User: What surface does this nanobody cover on its target, a PIN domain-containing protein from the DPANN group?
Target: MDLVIDANILFAALIKKGKTEELLFKDNLHIFAPEFIFEEFEKYSSLILEKTERSKEEFEKLIEILRKRIKIISSEETEEYLIEAIKICPDKKDTDYFALALKMNCAIWSNDNTIKAKQNRIDIYSTEDLMKLI
Starting nanobody: QVQLVESGGGVVQAGGSLRLSCAASGSILFIITAAWYRQAPGNVRRLVAAIRSSRGGRNYEDSVRGRFTISRDNAENTVSLQMNSLKPEDTAIYYCNVKALLTATLESENSWGQGTQVTVSS

Predicted complex (target, then binder):
């Protein structure tokens, strides 16, 4: 199963152990993210570091593992999908995630009820939804 | 800590081309922004070209627009400046500047290269 991961899903895994981390390491899940996710990491890095329950050693080790687990897709590879993504995306800041989901023809992994409720072009799987499907 | 190594400078005749490269090394998670600056003799360092990782992220000084192209290679952690139709006025030391997220902290670090000389003869 191919999935585009929402930034908040990844932040939750960096903050504490839980079901999100367990799902990230499932071999039958193939996790993709747009390059835009790194702008969100820069924006929220202080908050993530403040909230994390992980030691510095665990945090760094998890980052290294996630780099290998998550395939980052460049902005250039999703560029041709941006016009359609803008039309269907409820919030313009999610455009890069929708463009990637269109390119990959896959769902977005997100706990955001707004994007789930406000459009039906792209399937939105919550963490709970994924636990039931796999 | 991020370390930057510039290459590709040299001497070229007016109208010629050069390609500058900046290789970033260290515990880099991702390059957020990169830029090339230049400093001509007796002048301050000025922006030439910049690239951000997100959409619409290329910016150029007016005097180089259409002649210079900045690019980035995510897999190699490199930034390049293709310089075409070079003029004597382009003679300067060219510096790479990179803002990168660090793997250990998820914090950004802004780093500078030591510069590479470009000399355009008439």
């Amino acid at each position: 199963m191919d999935l585009v991961i929402d930034a908040n899903i990844l932040f939750a895994a960096l903050i504490k152990k839980g079901k999100t981390e367990e799902l990230l390491f499932k071999d039958n899940l193939h996790i993709f993210a747009p390059e835009f996710i790194f702008e969100e990491f820069e924006k929220y890095s202080s908050l993530i570091l403040e909230k994390t329950e992980r030691s510095k050693e665990e945090f760094e080790k998890l980052i290294e593992i996630l780099r290998k687990r998550i395939k980052i897709i460049s902005s250039e590879e999703t560029e041709e999908y941006l016009i359609e993504a803008i039309k269907i995306c409820p919030d313009k800041k999610d455009t890069d995630y929708f463009a990637l989901a269109l390119k990959m023809n896959c769902a977005i992994w997100s706990n955001d009820n707004t994007i789930k409720a406000k459009q039906n072009r792209i399937d939105i799987y919550s963490t709970e939804d994924l636990m039931k499907l796999i | 800590q991020v370390q930057l190594v510039e290459s590709g400078g040299g001497v070229v005749q007016a109208g010629g081309s050069l390609r500058l490269s900046c290789a970033a090394s260290g515990s880099i998670l991702f390059i957020i922004t990169a830029a090339w600056y230049r400093q001509a003799p007796g002048n301050v360092r000025r922006l030439v070209a910049a690239i951000r990782s997100s959409r619409g992220g290329r910016n150029y000084e007016d005097s180089v627009r259409g002649r210079f192209t900045i690019s980035r290679d995510n897999a190699e952690n490199t930034v390049s400046l293709q310089m075409n139709s070079l003029k004597p006025e382009d003679t300067a030391i060219y510096y790479c500047n990179v803002k990168a997220l660090l793997t250990a902290t998820l914090e950004s670090e802004n780093s500078w290269g030591q510069g590479t000389q470009v000399t355009v003869s008439s």

Reply: It covers a largely helical surface where acidic residues surround hydrophobic ones. Numbering each chain sequentially, binder CDR1 lies on target E35 and F38, CDR2 reaches F36, E39, E76 and D96, and CDR3 runs past E42 to F41, F59 and I63. All the structures and binding changes here come from computation rather than measurement.

User: What's the verdict on L29V with T103K?

Reply: Unfavourable, with weaker predicted binding. Binder L29 rests on target F38 and R67, while T103 grazes I63, E64 and R67. The variant has no reliable pose, so neither replacement can be singled out. The starting design remains the incumbent, the best so far.

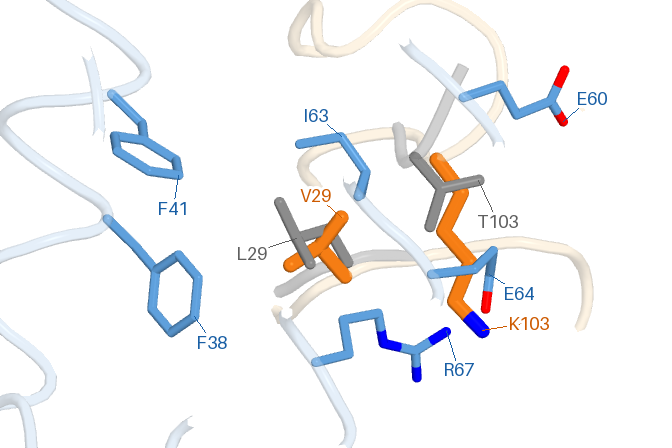
L29V and T103K, overlaid on the earlier pose near target F38, I63, E64 and R67, with old side chains gray, new ones orange and target residues blue. Only one of the repeated predictions is pictured each time, with dashes for its possible hydrogen bonds; the text follows the consensus of the predictions, so the two can differ.

User: Do F30H and L106F make the nanobody a weaker binder?

Reply: No, a stronger one is predicted, and this design becomes the incumbent. In CDR1, H30 keeps phenylalanine's packing on target E35 and F38 and adds a hydrogen bond to E35. In CDR3, F106 retains leucine's contacts with F41, F59 and I63 and also reaches L14, I48 and L49, plausibly filling that hydrophobic patch better. This comparison cannot divide the credit.

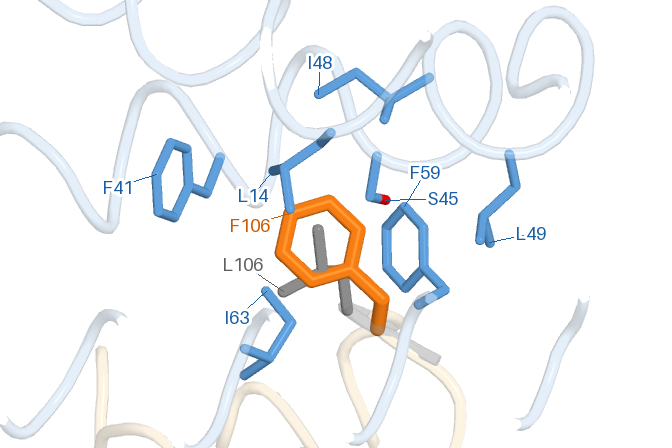
L106F among target L14, F41, I48, L49, F59 and I63.

User: What is the net effect of giving the incumbent S54D, R55Q and E107D?

Reply: A net loss in predicted binding. Binder S54 hydrogen-bonds to target E39, whereas D54 puts a negative charge beside it. Q55 reduces arginine's salt bridge with D96 to a hydrogen bond, and D107 loses the packing on L49. Repulsion is a plausible contributor, though the replacements are not separated.

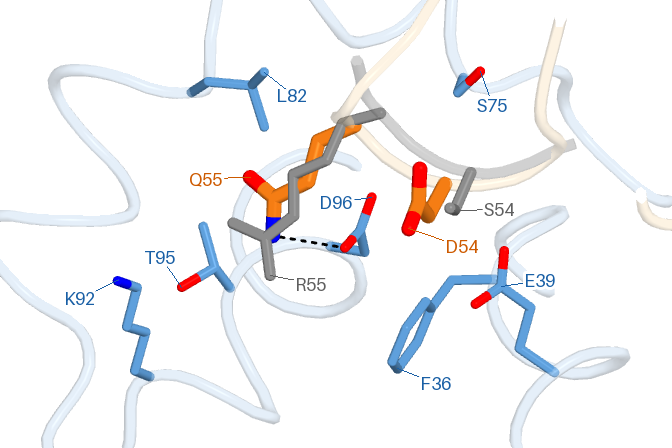
R55Q and S54D near target F36, E39, L82 and D96.

User: How does H30M fare?

Reply: Very unfavourably: predicted binding is much weaker, and no dependable pose emerges. Methionine cannot reproduce histidine's hydrogen bond to target E35, and it lacks a flat ring to lay against F38. Either may matter.

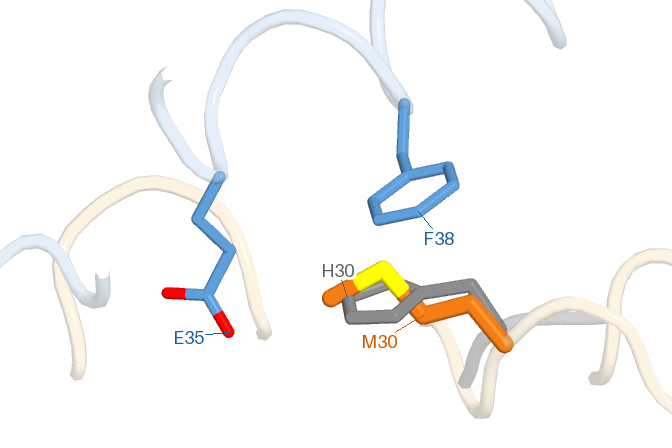
H30M beside target E35 and F38.

User: Does R55V weaken binding?

Reply: No, it is predicted to strengthen it, making this the incumbent. Arginine's salt bridge to target D96 goes, but valine packs on E79, L82 and D96 and hydrogen-bonds to D96 through its backbone. Binder R58 also gains a salt bridge with E79, although some hydrogen bonds elsewhere disappear. A compact hydrophobic side chain seems to suit this spot despite the surrounding acids.

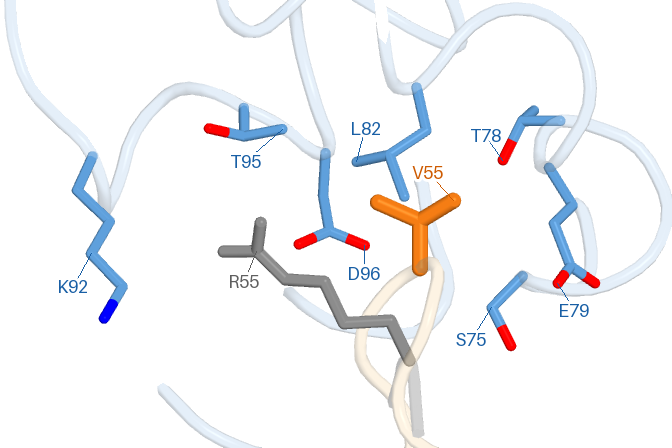
R55V near target E79, L82, T95 and D96.

User: What is the net effect of S54P plus A104D?

Reply: A large computed loss, with no trustworthy pose. Binder S54 sits against target F36, and A104 only brushes E60. Proline could distort CDR2, or aspartate could repel E60, but this design cannot distinguish the two.

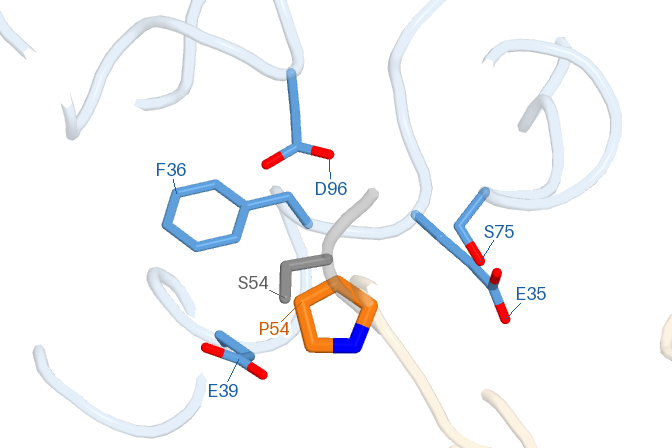
S54P near target F36, E39 and D96.

User: What's the verdict on S54N with T103S?

Reply: Neutral. Predicted binding is about the same, so the incumbent stays. N54 packs on target F36 just as serine does, and S103 gives up only a glancing touch on R67. Binder K99 gains a salt bridge with E42, without evident benefit.

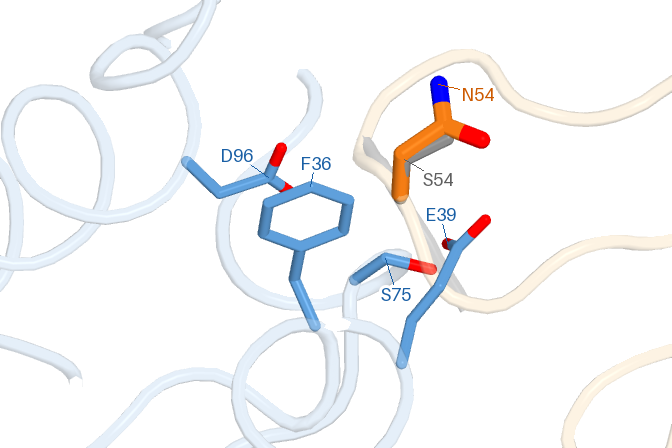
S54N beside target F36 and E39.

User: Do S53Q, T103Y and F106L together weaken binding?

Reply: Yes, greatly, by prediction. Q53 shifts its backbone hydrogen bond from target E39 to S75, while binder R52 loses its salt bridge with E39 and I32 comes off F38 and E39. Y103 gains packing on I63 and E64, and L106 keeps most of phenylalanine's neighbours but not E60. The cost could lie in either loop.

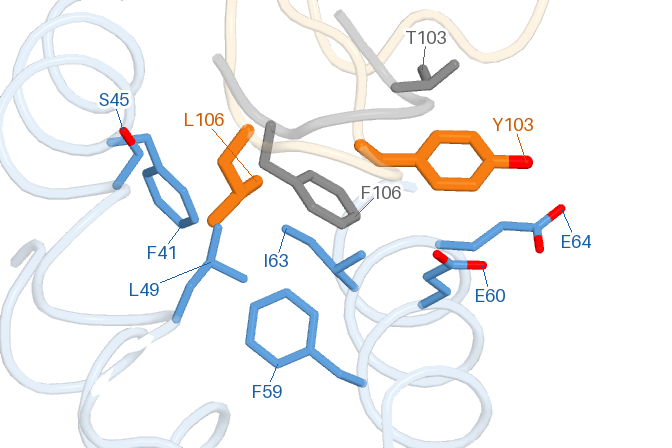
F106L and T103Y near target F41, L49, F59, I63 and E64.

User: What is the net effect of E107L?

Reply: A net gain in modelled binding, so it joins the incumbent. In this context the CDR3 glutamate has no stable partner, whereas leucine packs on target S46. Removing a negative charge near an acidic surface may also help.

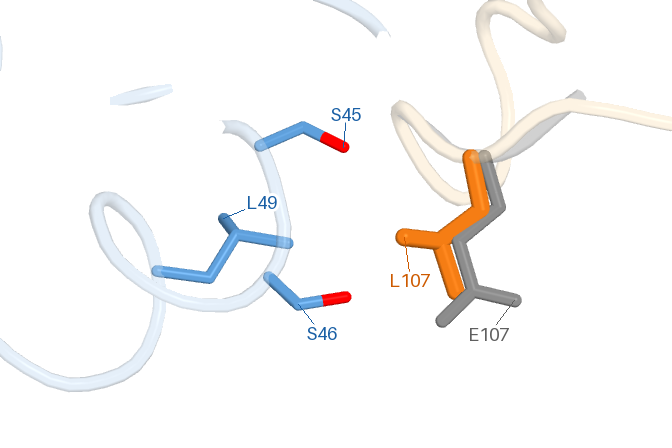
E107L near target S45, S46 and L49.

User: And the verdict on T33V?

Reply: Neutral, with predicted binding essentially unchanged. Neither threonine nor the similarly shaped valine makes lasting contact with the target from this CDR1 position. The incumbent keeps T33.

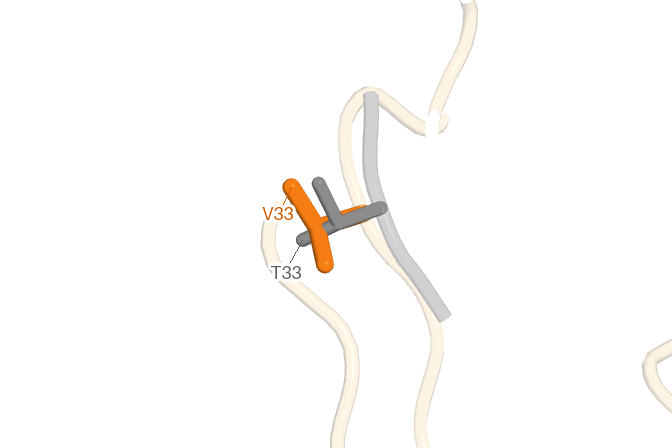
T33V, with no target residue close enough to be drawn.

User: Does F106L on its own weaken binding?

Reply: Yes, the predicted drop is large. Leucine keeps the backbone hydrogen bond to target S45 and the packing on F59 and I63, but loses F41, L49 and E60. Binder L107 also leaves S46. This isolates phenylalanine's importance, and suggests that its broad ring spans the patch better than leucine can.

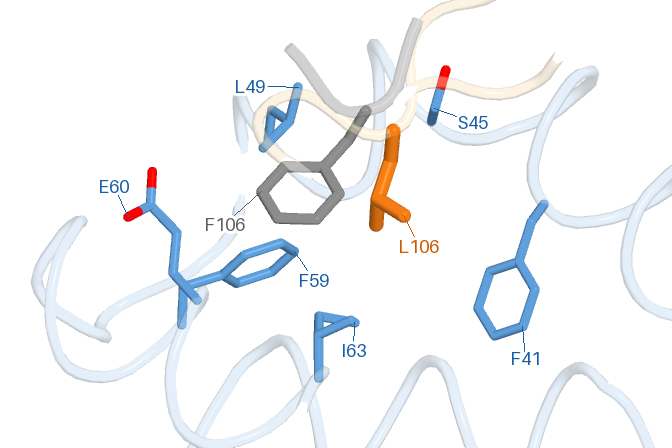
F106L among target F41, S45, L49, F59, E60 and I63.

User: What is the net effect of S53G, T103R and A104D?

Reply: A predicted gain, and all three pass into the incumbent. Binder S53 packs on target E35, whereas G53 makes a backbone-to-backbone hydrogen bond with F36. Nearby, S54 gains a hydrogen bond to D96 and V55 trades E79 for S75 and T78, as though glycine lets CDR2 settle differently. R103 forms a salt bridge with E64, despite the like charge of R67 close by, and D104 merely skims K56 and E60. No replacement can claim the gain alone, but D104 is evidently tolerable here.

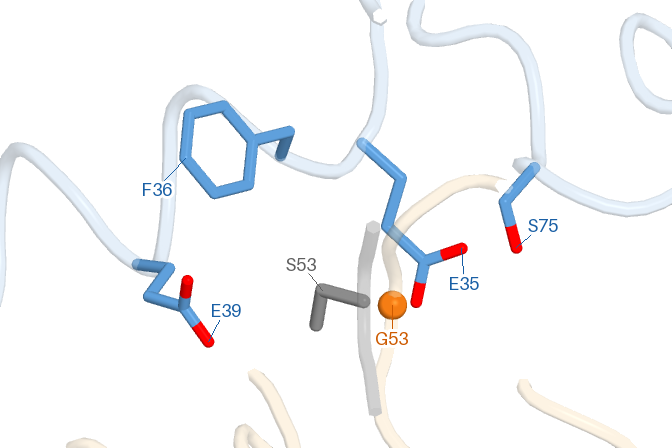
S53G near target E35, F36, E39 and S75.

User: What's the verdict on I31F, I32V and F106W?

Reply: Unfavourable, as computed binding weakens. Position 31 has no steady target contact either way. The shorter V32 loses target F38, and W106 reaches K56 but leaves I63. In CDR2, hydrogen bonds to D96 and E79 also go. Tryptophan may fit less well, but the CDR1 replacements could equally be responsible.

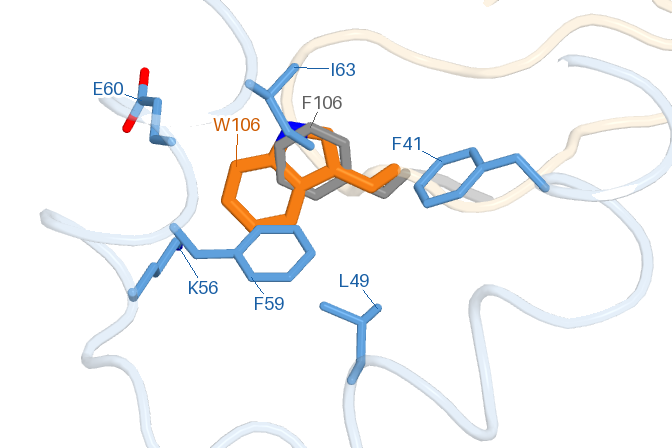
F106W among target F41, L49, K56, F59 and I63.

User: Does T105E make it a weaker binder?

Reply: Yes, a far weaker one is predicted, and its pose is uncertain. Binder T105 only grazes target L49, so lost contact hardly explains this. A longer, negative side chain might be unwelcome near the hydrophobic patch and E60.

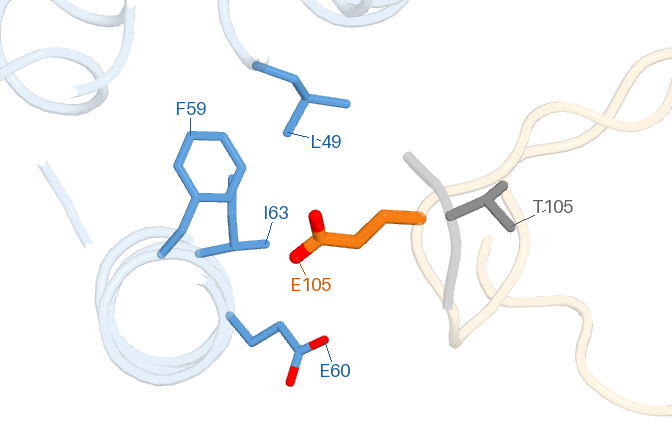
T105E, overlaid on the earlier pose near target L49, F59, E60 and I63.

User: What is the net effect of G53K?

Reply: A large loss in predicted binding. Lysine forms salt bridges with target E35 and E76, but the backbone bond to F36 disappears. Binder S54 loses its bond to D96, and V55 comes off S75 and T78. The close fit of the loop appears to be worth more than the new charge pairs.

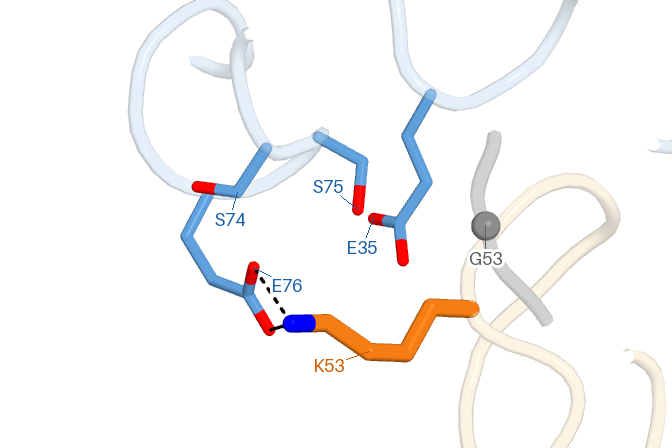
G53K near target E35, S75 and E76.

User: What's the verdict on F106G?

Reply: Strongly unfavourable for predicted binding, with no settled pose. Glycine removes the ring that packs on target F41, L49, F59, E60 and I63, and may loosen CDR3 too. As with leucine, a smaller residue seems unable to cover this patch.

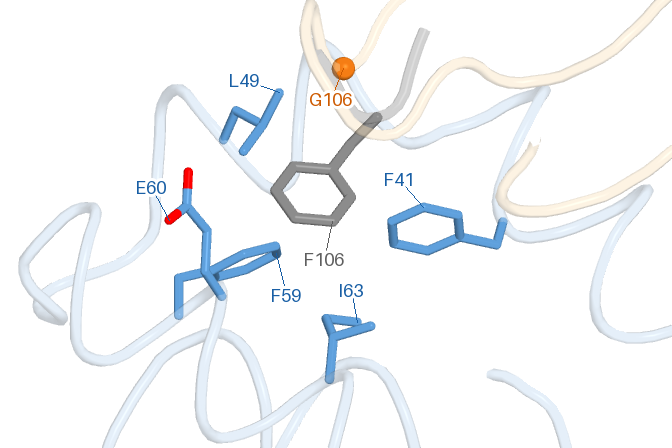
F106G, overlaid on the earlier pose near target F41, L49, F59 and I63.

User: Does I51T weaken binding?

Reply: Yes, it is expected to. Binder I51 scarcely meets target E76, and threonine makes no steady contact. However, S54 and G56 lose hydrogen bonds to D96 and E79, and V55 leaves T78. A new G53 bond to E39 and an R58 salt bridge with E79 apparently do not compensate. Isoleucine may support the shape of CDR2.

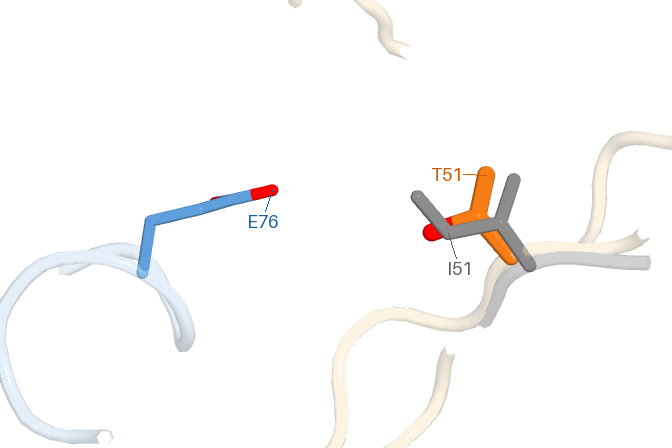
I51T near target E76.

User: Which design is best overall?

Reply: The incumbent carrying F30H, S53G, R55V, T103R, A104D, L106F and E107L. Its interface is modelled with confidence, and its predicted binding is far stronger than the starting design's.
Final nanobody: QVQLVESGGGVVQAGGSLRLSCAASGSILHIITAAWYRQAPGNVRRLVAAIRGSVGGRNYEDSVRGRFTISRDNAENTVSLQMNSLKPEDTAIYYCNVKALLRDTFLSENSWGQGTQVTVSS

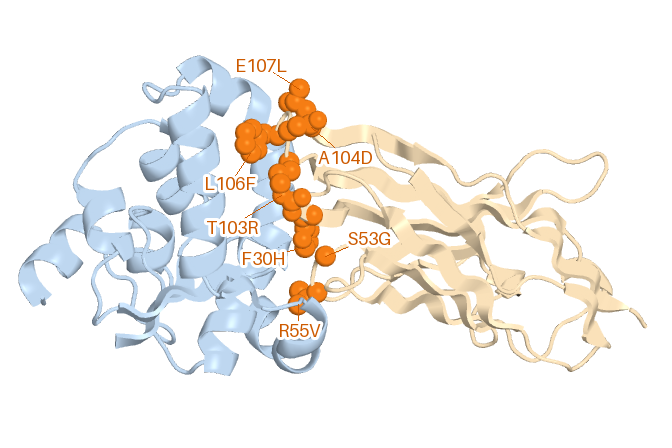
The final complex, with the target pale blue, the binder pale orange and side chains that differ from the start as orange spheres.

User: So what does this target want from a binder?

Reply: In CDR3, the predictions favor phenylalanine at 106, spread across target F41, L49, F59 and I63, with leucine at 107 against S46. In CDR1, they favor histidine at 30, whose polar ring both bonds to E35 and packs on F38. In CDR2, they favor glycine at 53, close to the F36 backbone, a compact valine at 55 against L82 and D96, and isoleucine at 51.

Around these, the best model pairs target acids with binder arginines: R52 with E39, R58 with E76, framework R72 with E35 and E76, and R103 with E64. Their individual contributions are untested.

The predictions argue against shrinking 106, methionine at 30, glutamate at 105 and lysine at 53. Aspartate or proline at 54 is suspect too, though each appears only alongside other replacements. Even on this acidic surface, they favor closely seated loops over salt bridges gained at the expense of fit.